Biochemist: A loop tyrosine sits between a proline-bearing loop and a cluster of acidic residues on our target, a SiaC family regulatory phosphoprotein domain-containing protein from Crocinitomicaceae.

The target sequence is MNEFKTDGTPKTPSISGEVENGQISIKGICIPEDARNFFLPFRDWLLEFTEYTSNKINVEVDLEYFNTSTSNILLDVFKHLHRTAQSKEVSITWVYEEDDVDMKEVGEDYQIMVGDIIELKSKSILN

The starting nanobody, numbered sequentially like the target, is EVQLVESGGGLVQTGDSLRLSCAASGSTSDIYMMAWFRQAPGKQRELVARVFVDDHTKYADFAKVRFTISRDTAKQTVYLQMSSLRPEDTAVYYCAVNSVDDTYWGQGTQVTVSS

Structure prediction before any mutation:
């Protein structure tokens, strides 16, 4: 199956999915007017990839800001990954700016909803 | 490649107001966040406020009441309105932006608040 890649814009993240090493990355800002339409290609790719791969699946989410519609879609993605983790090795890293208490709390809320496959990691804008 | 130029710093008295400006030039169409940071002598640089491309804002706790970040998209300029200034607000204030390719910093503008 093919790799997944979309370039970031001022309103949408860069997304990459590397099939051979199982590395998936969502990075930037996510405030699209139509979040469902923006994510549909990635969702379809992810559903196929999680069924196809025999590798570990590592997902890094590094969003500086996102809207409510994105929040709901991310939850659906994490629920799918949680189900996949029943039969495959899956990890999710939630990255947040160290001064962004709200984004950290969002990550903690996802941990409550889908479990410890989500690990929190802080970063600094200065690094 | 983005260049940032801060202005509006200076020496003021406790209780005064001051407005900082930061003009962005160069490849500004990919900017998604603009921010103010400050660094007092002997301290680490700290966030003051940030504004995103949809005008959503986030503030550090110390800034929430007394400071307002805003931007003028036509001029590619971000502002920091500071009111009820205190001596502990004395610092170099830096403009920063996140672009899809990198983070860019200004050279800073000094704000000094005397008692």
């Amino acid at each position: 199956m093919n790799e997944f890649k979309t370039d970031g814009t001022p309103k949408t993240p860069s997304i990459s999915g590397e099939v051979e090493n199982g590395q998936i990355s969502i990075k930037g800002i996510c405030i699209p007017e139509d979040a469902r339409n923006f994510f549909l290609p990635f969702r379809d790719w992810l559903l196929e990839f999680t069924e196809y791969t025999s590798n570990k699946i590592n997902v890094e989410v590094d969003l500086e800001y996102f809207n409510t519609s994105t929040s709901n879609i991310l939850l659906d993605v994490f629920k799918h990954l949680h189900r996949t983790a029943q039969s495959k090795e899956v990890s999710i890293t939630w990255v947040y700016e160290e001064d962004d208490v709200d984004m950290k709390e969002v990550g903690e809320d996802y941990q409550i909803m889908v479990g410890d496959i989500i690990e929190l990691k802080s970063k600094s804008i200065l690094n | 490649e983005v260049q940032l130029v801060e202005s509006g710093g200076g020496l003021v008295q406790t209780g005064d107001s001051l407005r900082l400006s930061c003009a962005a030039s160069g490849s500004t169409s990919d900017i998604y966040m603009m921010a103010w940071f400050r660094q007092a002598p002997g301290k680490q640089r700290e966030l003051v406020a940030r504004v995103f491309v949809d005008d959503h804002t986030k503030y550090a706790d110390f800034a929430k009441v007394r400071f307002t970040i805003s931007r003028d998209t036509a001029k590619q300029t971000v502002y920091l309105q500071m009111s009820s200034l205190r001596p502990e607000d004395t610092a170099v204030y830096y403009c920063a932006v996140n672009s899809v390719d990198d983070t860019y910093w200004g050279q800073g503008t000094q704000v000094t608040v005397s008692s």

Structural biologist: That tyrosine is target Y65, which meets the nanobody's CDR2. All structures and binding outcomes here are computed predictions, not laboratory measurements.

Biochemist: What does M33->I/R50->Y/T103->I do to the nanobody?

Structural biologist: It ranks far lower. R50 in CDR2 gives up a salt bridge to target D99, while M33 in CDR1 and T103 in CDR3 had little or no contact. The variant has no reliable placement, so the cause is unclear.

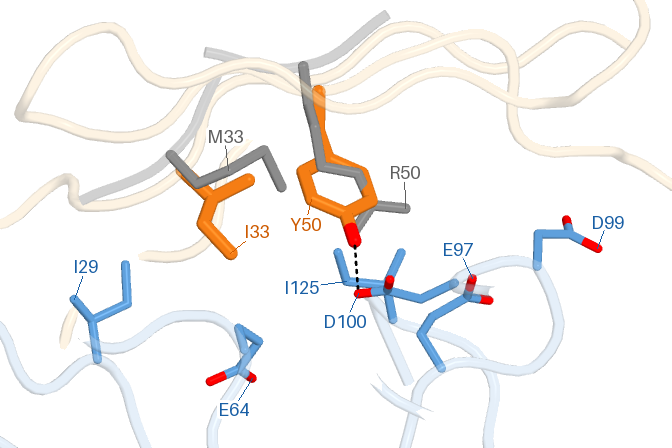
R50->Y and M33->I near target E64, E97 and D99, with old side chains gray, new ones orange and target residues blue. Here and below, any dashes link polar atoms that lie close in one sampled model; the text goes by what most predictions agree on, which may be fewer bonds.

Biochemist: And V53->I/K58->Q/N98->K?

Structural biologist: The ranking is about unchanged. In CDR2, I53 rests against target P10 and K11, but Q58 loses the salt bridge to target D100. In CDR3, K98 trades a hydrogen bond to target E64 for salt bridges to E64 and E97, close to the like-charged K123. Gains and losses may cancel.

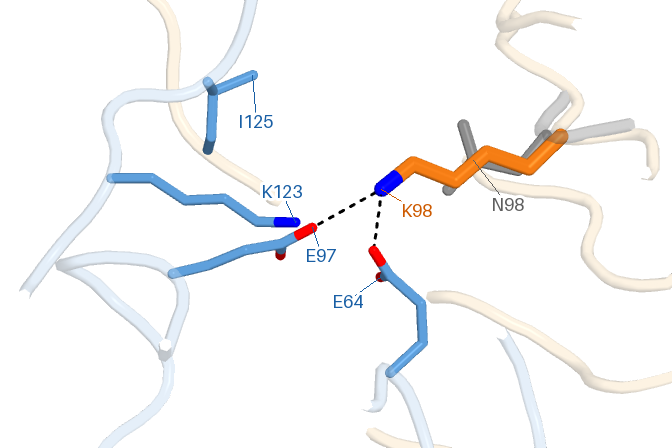
N98->K beside target E64, E97 and K123.

Biochemist: How does V53->I/D54->I/N98->S fare?

Structural biologist: Far lower, without a dependable pose. D54 in CDR2 hydrogen-bonds to target Y65, which isoleucine's side chain cannot do, and serine may be too short to reach target E64. Neither effect is isolated.

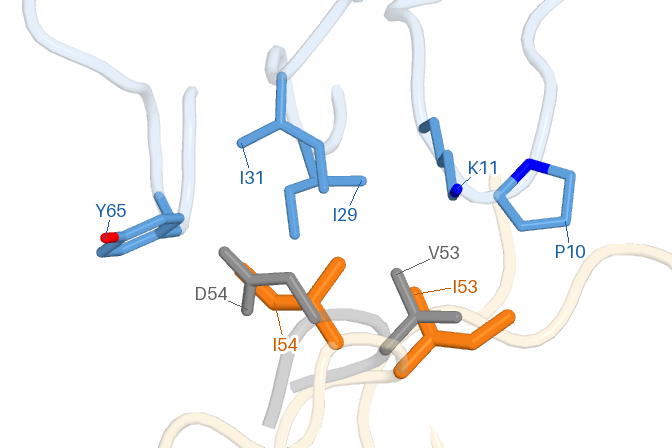
D54->I and V53->I near target P10, K11, I31 and Y65.

Biochemist: What about Y32->K/R50->G/N98->K?

Structural biologist: That ranks lower. K32 in CDR1 keeps the tyrosine's contacts with target P10 and I29, and both new lysines pair with target E64. Glycine drops R50's bridge to target D99, and framework L47 leaves that residue too. Extra salt bridges evidently need not help.

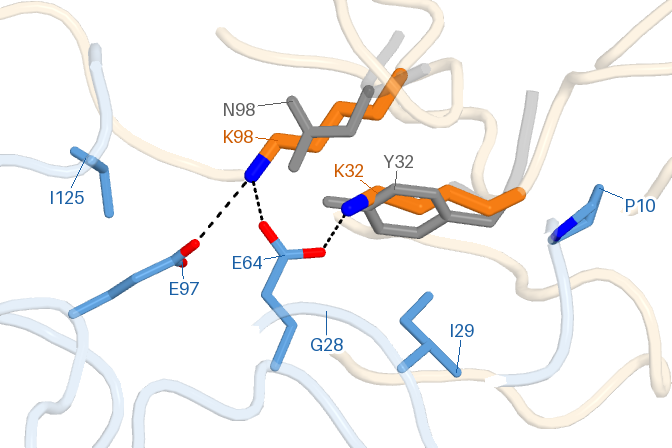
Y32->K and N98->K among target P10, I29, E64 and E97.

Biochemist: Next is R50->M/V53->I/N98->Y.

Structural biologist: It falls far below the starting design. The replacements remove the charge facing target D99 and put a bulky ring where asparagine bonded to target E64. With no trustworthy pose, I cannot apportion the loss.

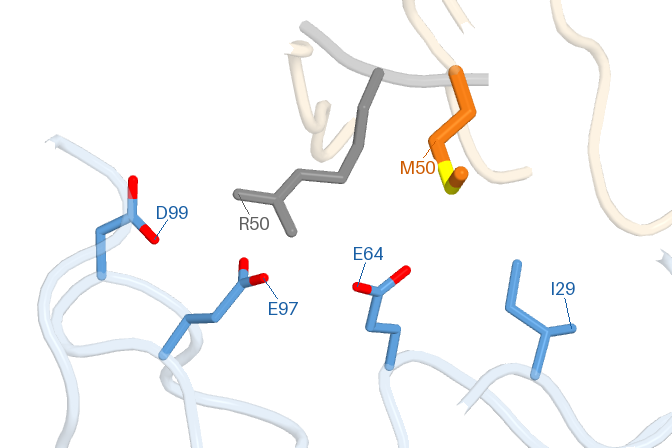
R50->M near target E64, E97 and D99.

Biochemist: And D30->W/Y32->R/V53->I?

Structural biologist: The ranking drops steeply, and the docking is uncertain. D30 in CDR1 only grazed target P10, whereas Y32 lay against P10 and I29. Arginine may suit that nonpolar patch poorly, though tryptophan's bulk could also matter.

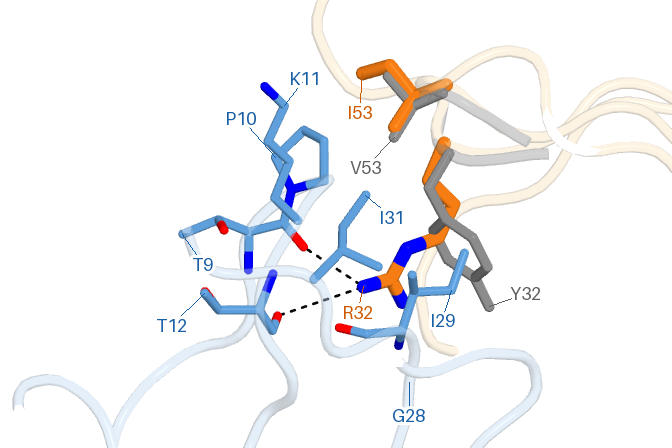
Y32->R and V53->I near target P10, K11 and I29.

Biochemist: What happens with M33->W/K58->Y/T103->Q?

Structural biologist: It ranks far lower, with no settled pose. Tyrosine cannot reproduce K58's salt bridge to target D100, and tryptophan might crowd a spot where methionine just brushed target E64 and I125.

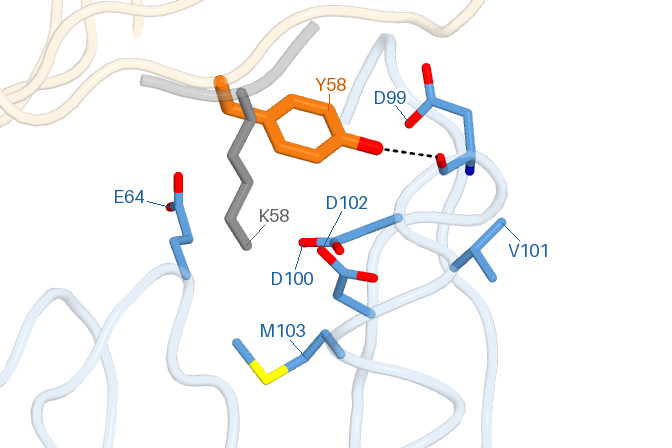
K58->Y near target D99, D100 and D102.

Biochemist: How about V100->N alone, in CDR3?

Structural biologist: Lower, and the pose becomes unreliable. Valine sits against target T9 and P10. I infer that this surface prefers a small hydrophobic group to an amide, which pays a price for shedding water.

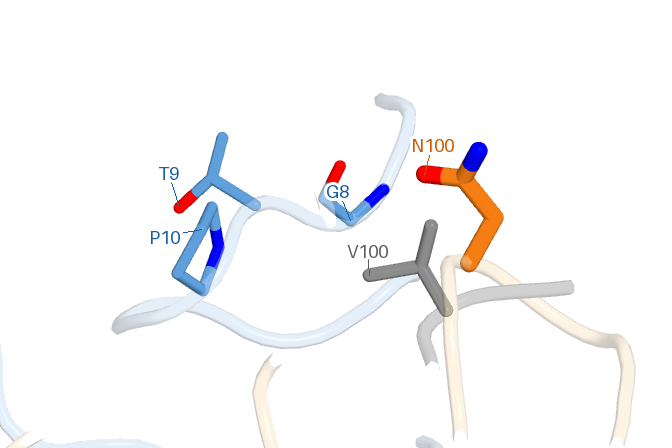
V100->N beside target G8, T9 and P10.

Biochemist: And T103->R alone?

Structural biologist: This variant ranks far higher and becomes the working design. Threonine had no lasting contact, but arginine forms a salt bridge with target E97 and a hydrogen bond to the backbone of target I125. Its length and charged tip probably let it serve both. Binder L47 also gains a backbone hydrogen bond to target D99, while the links from R50 to target D99 and N98 to target E64 disappear.

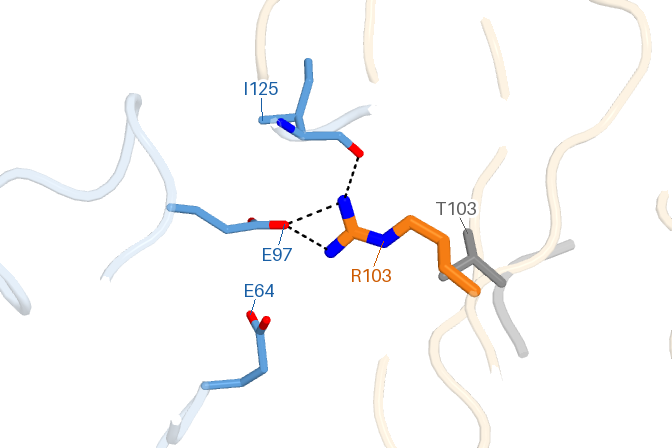
T103->R near target E64, E97 and I125.

Biochemist: On that background, what does M33->R/V53->F/V100->N do?

Structural biologist: It ranks far below the working design and finds no convincing pose. Losing valine against target G8, T9 and P10 plausibly contributes, since that replacement hurt alone. Positions 33 and 53 had little or no contact to lose.

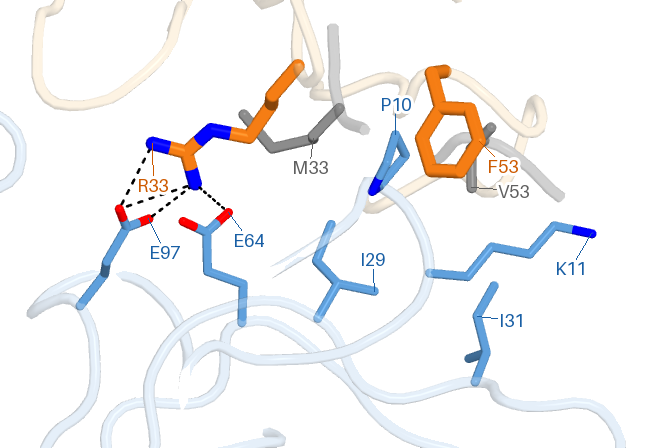
V53->F and M33->R near target P10, K11, E64 and E97.

Biochemist: And K58->R/N98->K/V100->N?

Structural biologist: Far lower. R58 preserves the bridge to target D100, and K98 pairs with target E64 and E97, again near K123. N100 lets go of the target's proline loop, and binder Y32 loses target G28.

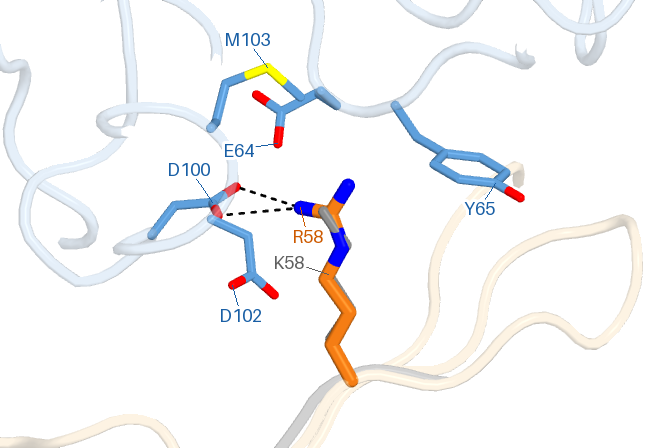
K58->R near target Y65, D100 and D102.

Biochemist: What about K58->R/N98->K/D101->N?

Structural biologist: This also ranks far lower. R58 and K98 make the same bridges, and position 101 in CDR3 stays off the target. The contacts don't readily explain it. K98 might compete with R103 for target E97 or be repelled by target K123.

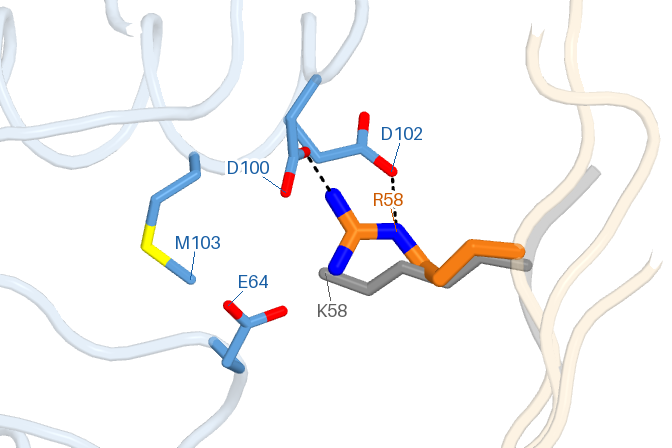
K58->R near target E64, D100 and D102.

Biochemist: How does V53->F do by itself?

Structural biologist: It ranks lower. The ring leans on target P10 and K11, which valine only skimmed, but binder V100 loses P10 and D54 loses its hydrogen bond to target Y65. The extra bulk seems to displace neighboring contacts.

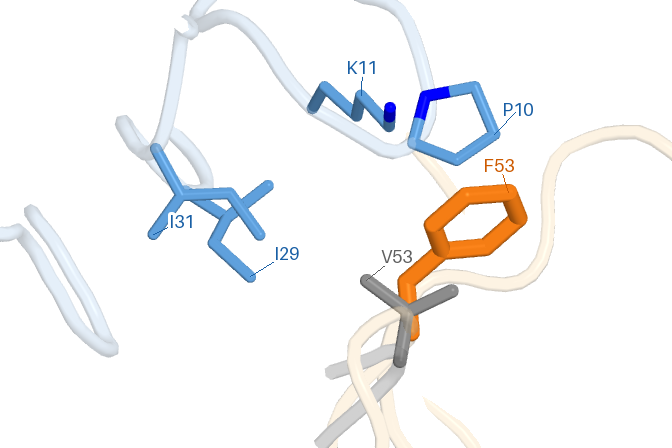
V53->F beside target P10, K11, I29 and I31.

Biochemist: And Y32->F/H56->I/K58->W?

Structural biologist: The result is a lower ranking. F32 keeps the tyrosine's contacts, and I56 in CDR2 still touches target Y65. W58 exchanges the bridge to target D100 for plain contact with D102. R50's bridges to target E64 and E97, present in the working design, vanish along with D54's hydrogen bond. Lost charge pairing may be responsible.

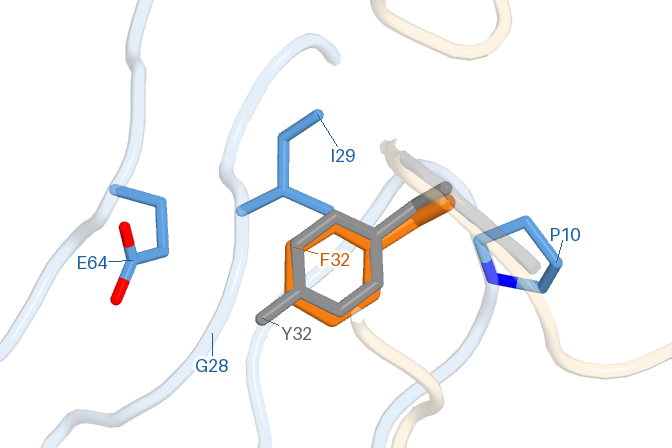
Y32->F among target P10, G28, I29 and E64.

Biochemist: What does M33->R do alone?

Structural biologist: It ranks about level with the working design. Arginine bridges to target E64 and E97, where methionine had no steady partner. Other contacts reshuffle, including loss of L47's backbone bond to target D99, which may offset the gain.

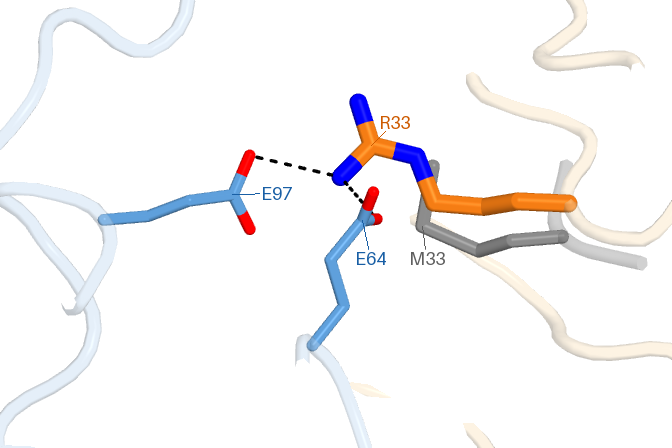
M33->R beside target E64 and E97.

Biochemist: And Y32->F/R50->N/F52->V?

Structural biologist: This ranks higher, so all three replacements join the working design. F32 still covers target P10, G28, I29 and E64. N50 abandons the bridges to target E64, E97 and D100, and V52 in CDR2 keeps target Y65 while releasing I29 and E64. D54 loses its hydrogen bond, but M33 now meets target E64 and K58 adds a bridge to target D102. Smaller side chains may let the surfaces settle together, though no replacement can be credited individually.

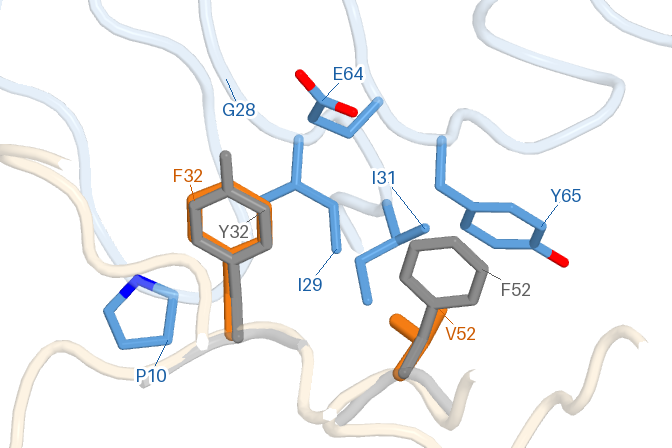
Y32->F and F52->V near target P10, I29, E64 and Y65.

Biochemist: What about F32->Y/M33->R/H56->N?

Structural biologist: It ranks far lower. Y32 hydrogen-bonds to target E64 but loses G28, R33 bridges to target E64 and E97, and N56 hydrogen-bonds to target Y65. These contacts don't account for the fall, though burying more polar groups may be costly.

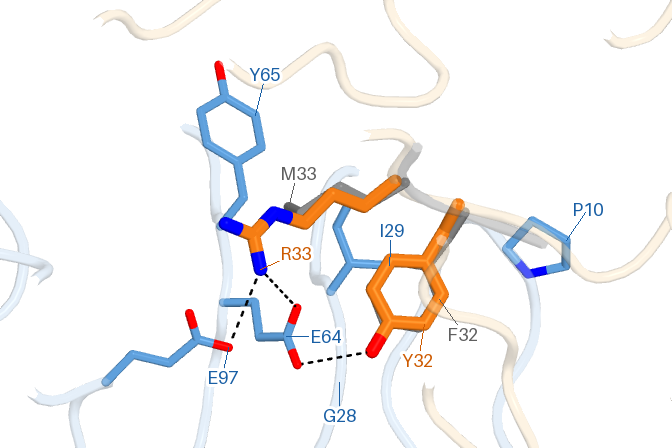
F32->Y and M33->R near target G28, E64 and E97.

Biochemist: Which design is best overall?

Structural biologist: The one carrying Y32->F/R50->N/F52->V/T103->R, which ranks far higher than the start and has a confidently predicted interface.

Its sequence is EVQLVESGGGLVQTGDSLRLSCAASGSTSDIFMMAWFRQAPGKQRELVANVVVDDHTKYADFAKVRFTISRDTAKQTVYLQMSSLRPEDTAVYYCAVNSVDDRYWGQGTQVTVSS

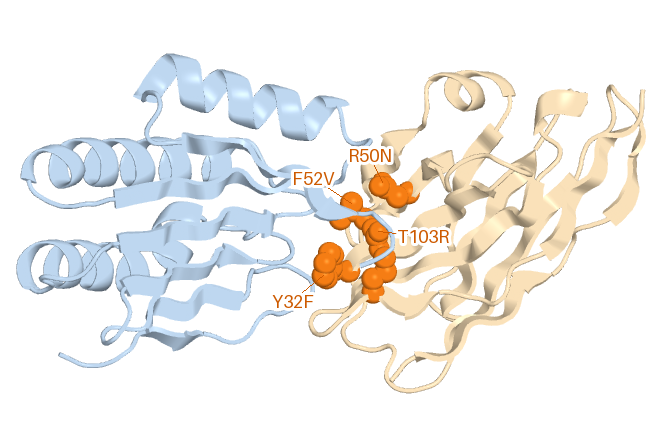
The final complex, with the target pale blue, the binder pale orange and side chains that differ from the start as orange spheres.

Biochemist: So what does this target want from a binder?

Structural biologist: The predictions favor, most clearly, arginine at binder position 103, reaching target E97 and the I125 backbone. They also favor an aromatic ring at 32 over target P10 and I29, valine at 100 against the proline loop, and lysine at 58 facing target D100 and D102. Binder V52 and H56 flank target Y65, D54 touches target I31, and framework F37, R45 and W105 cover target I125 and L126. Position 50 needs no charge, at least alongside F32 and V52.

They argue against asparagine at 100 and a bulky ring at 53. Nor do they reward simply adding positive charge around target E64 and E97: no variant with arginine at 33 or lysine at 98 ranks higher, despite the modelled salt bridges.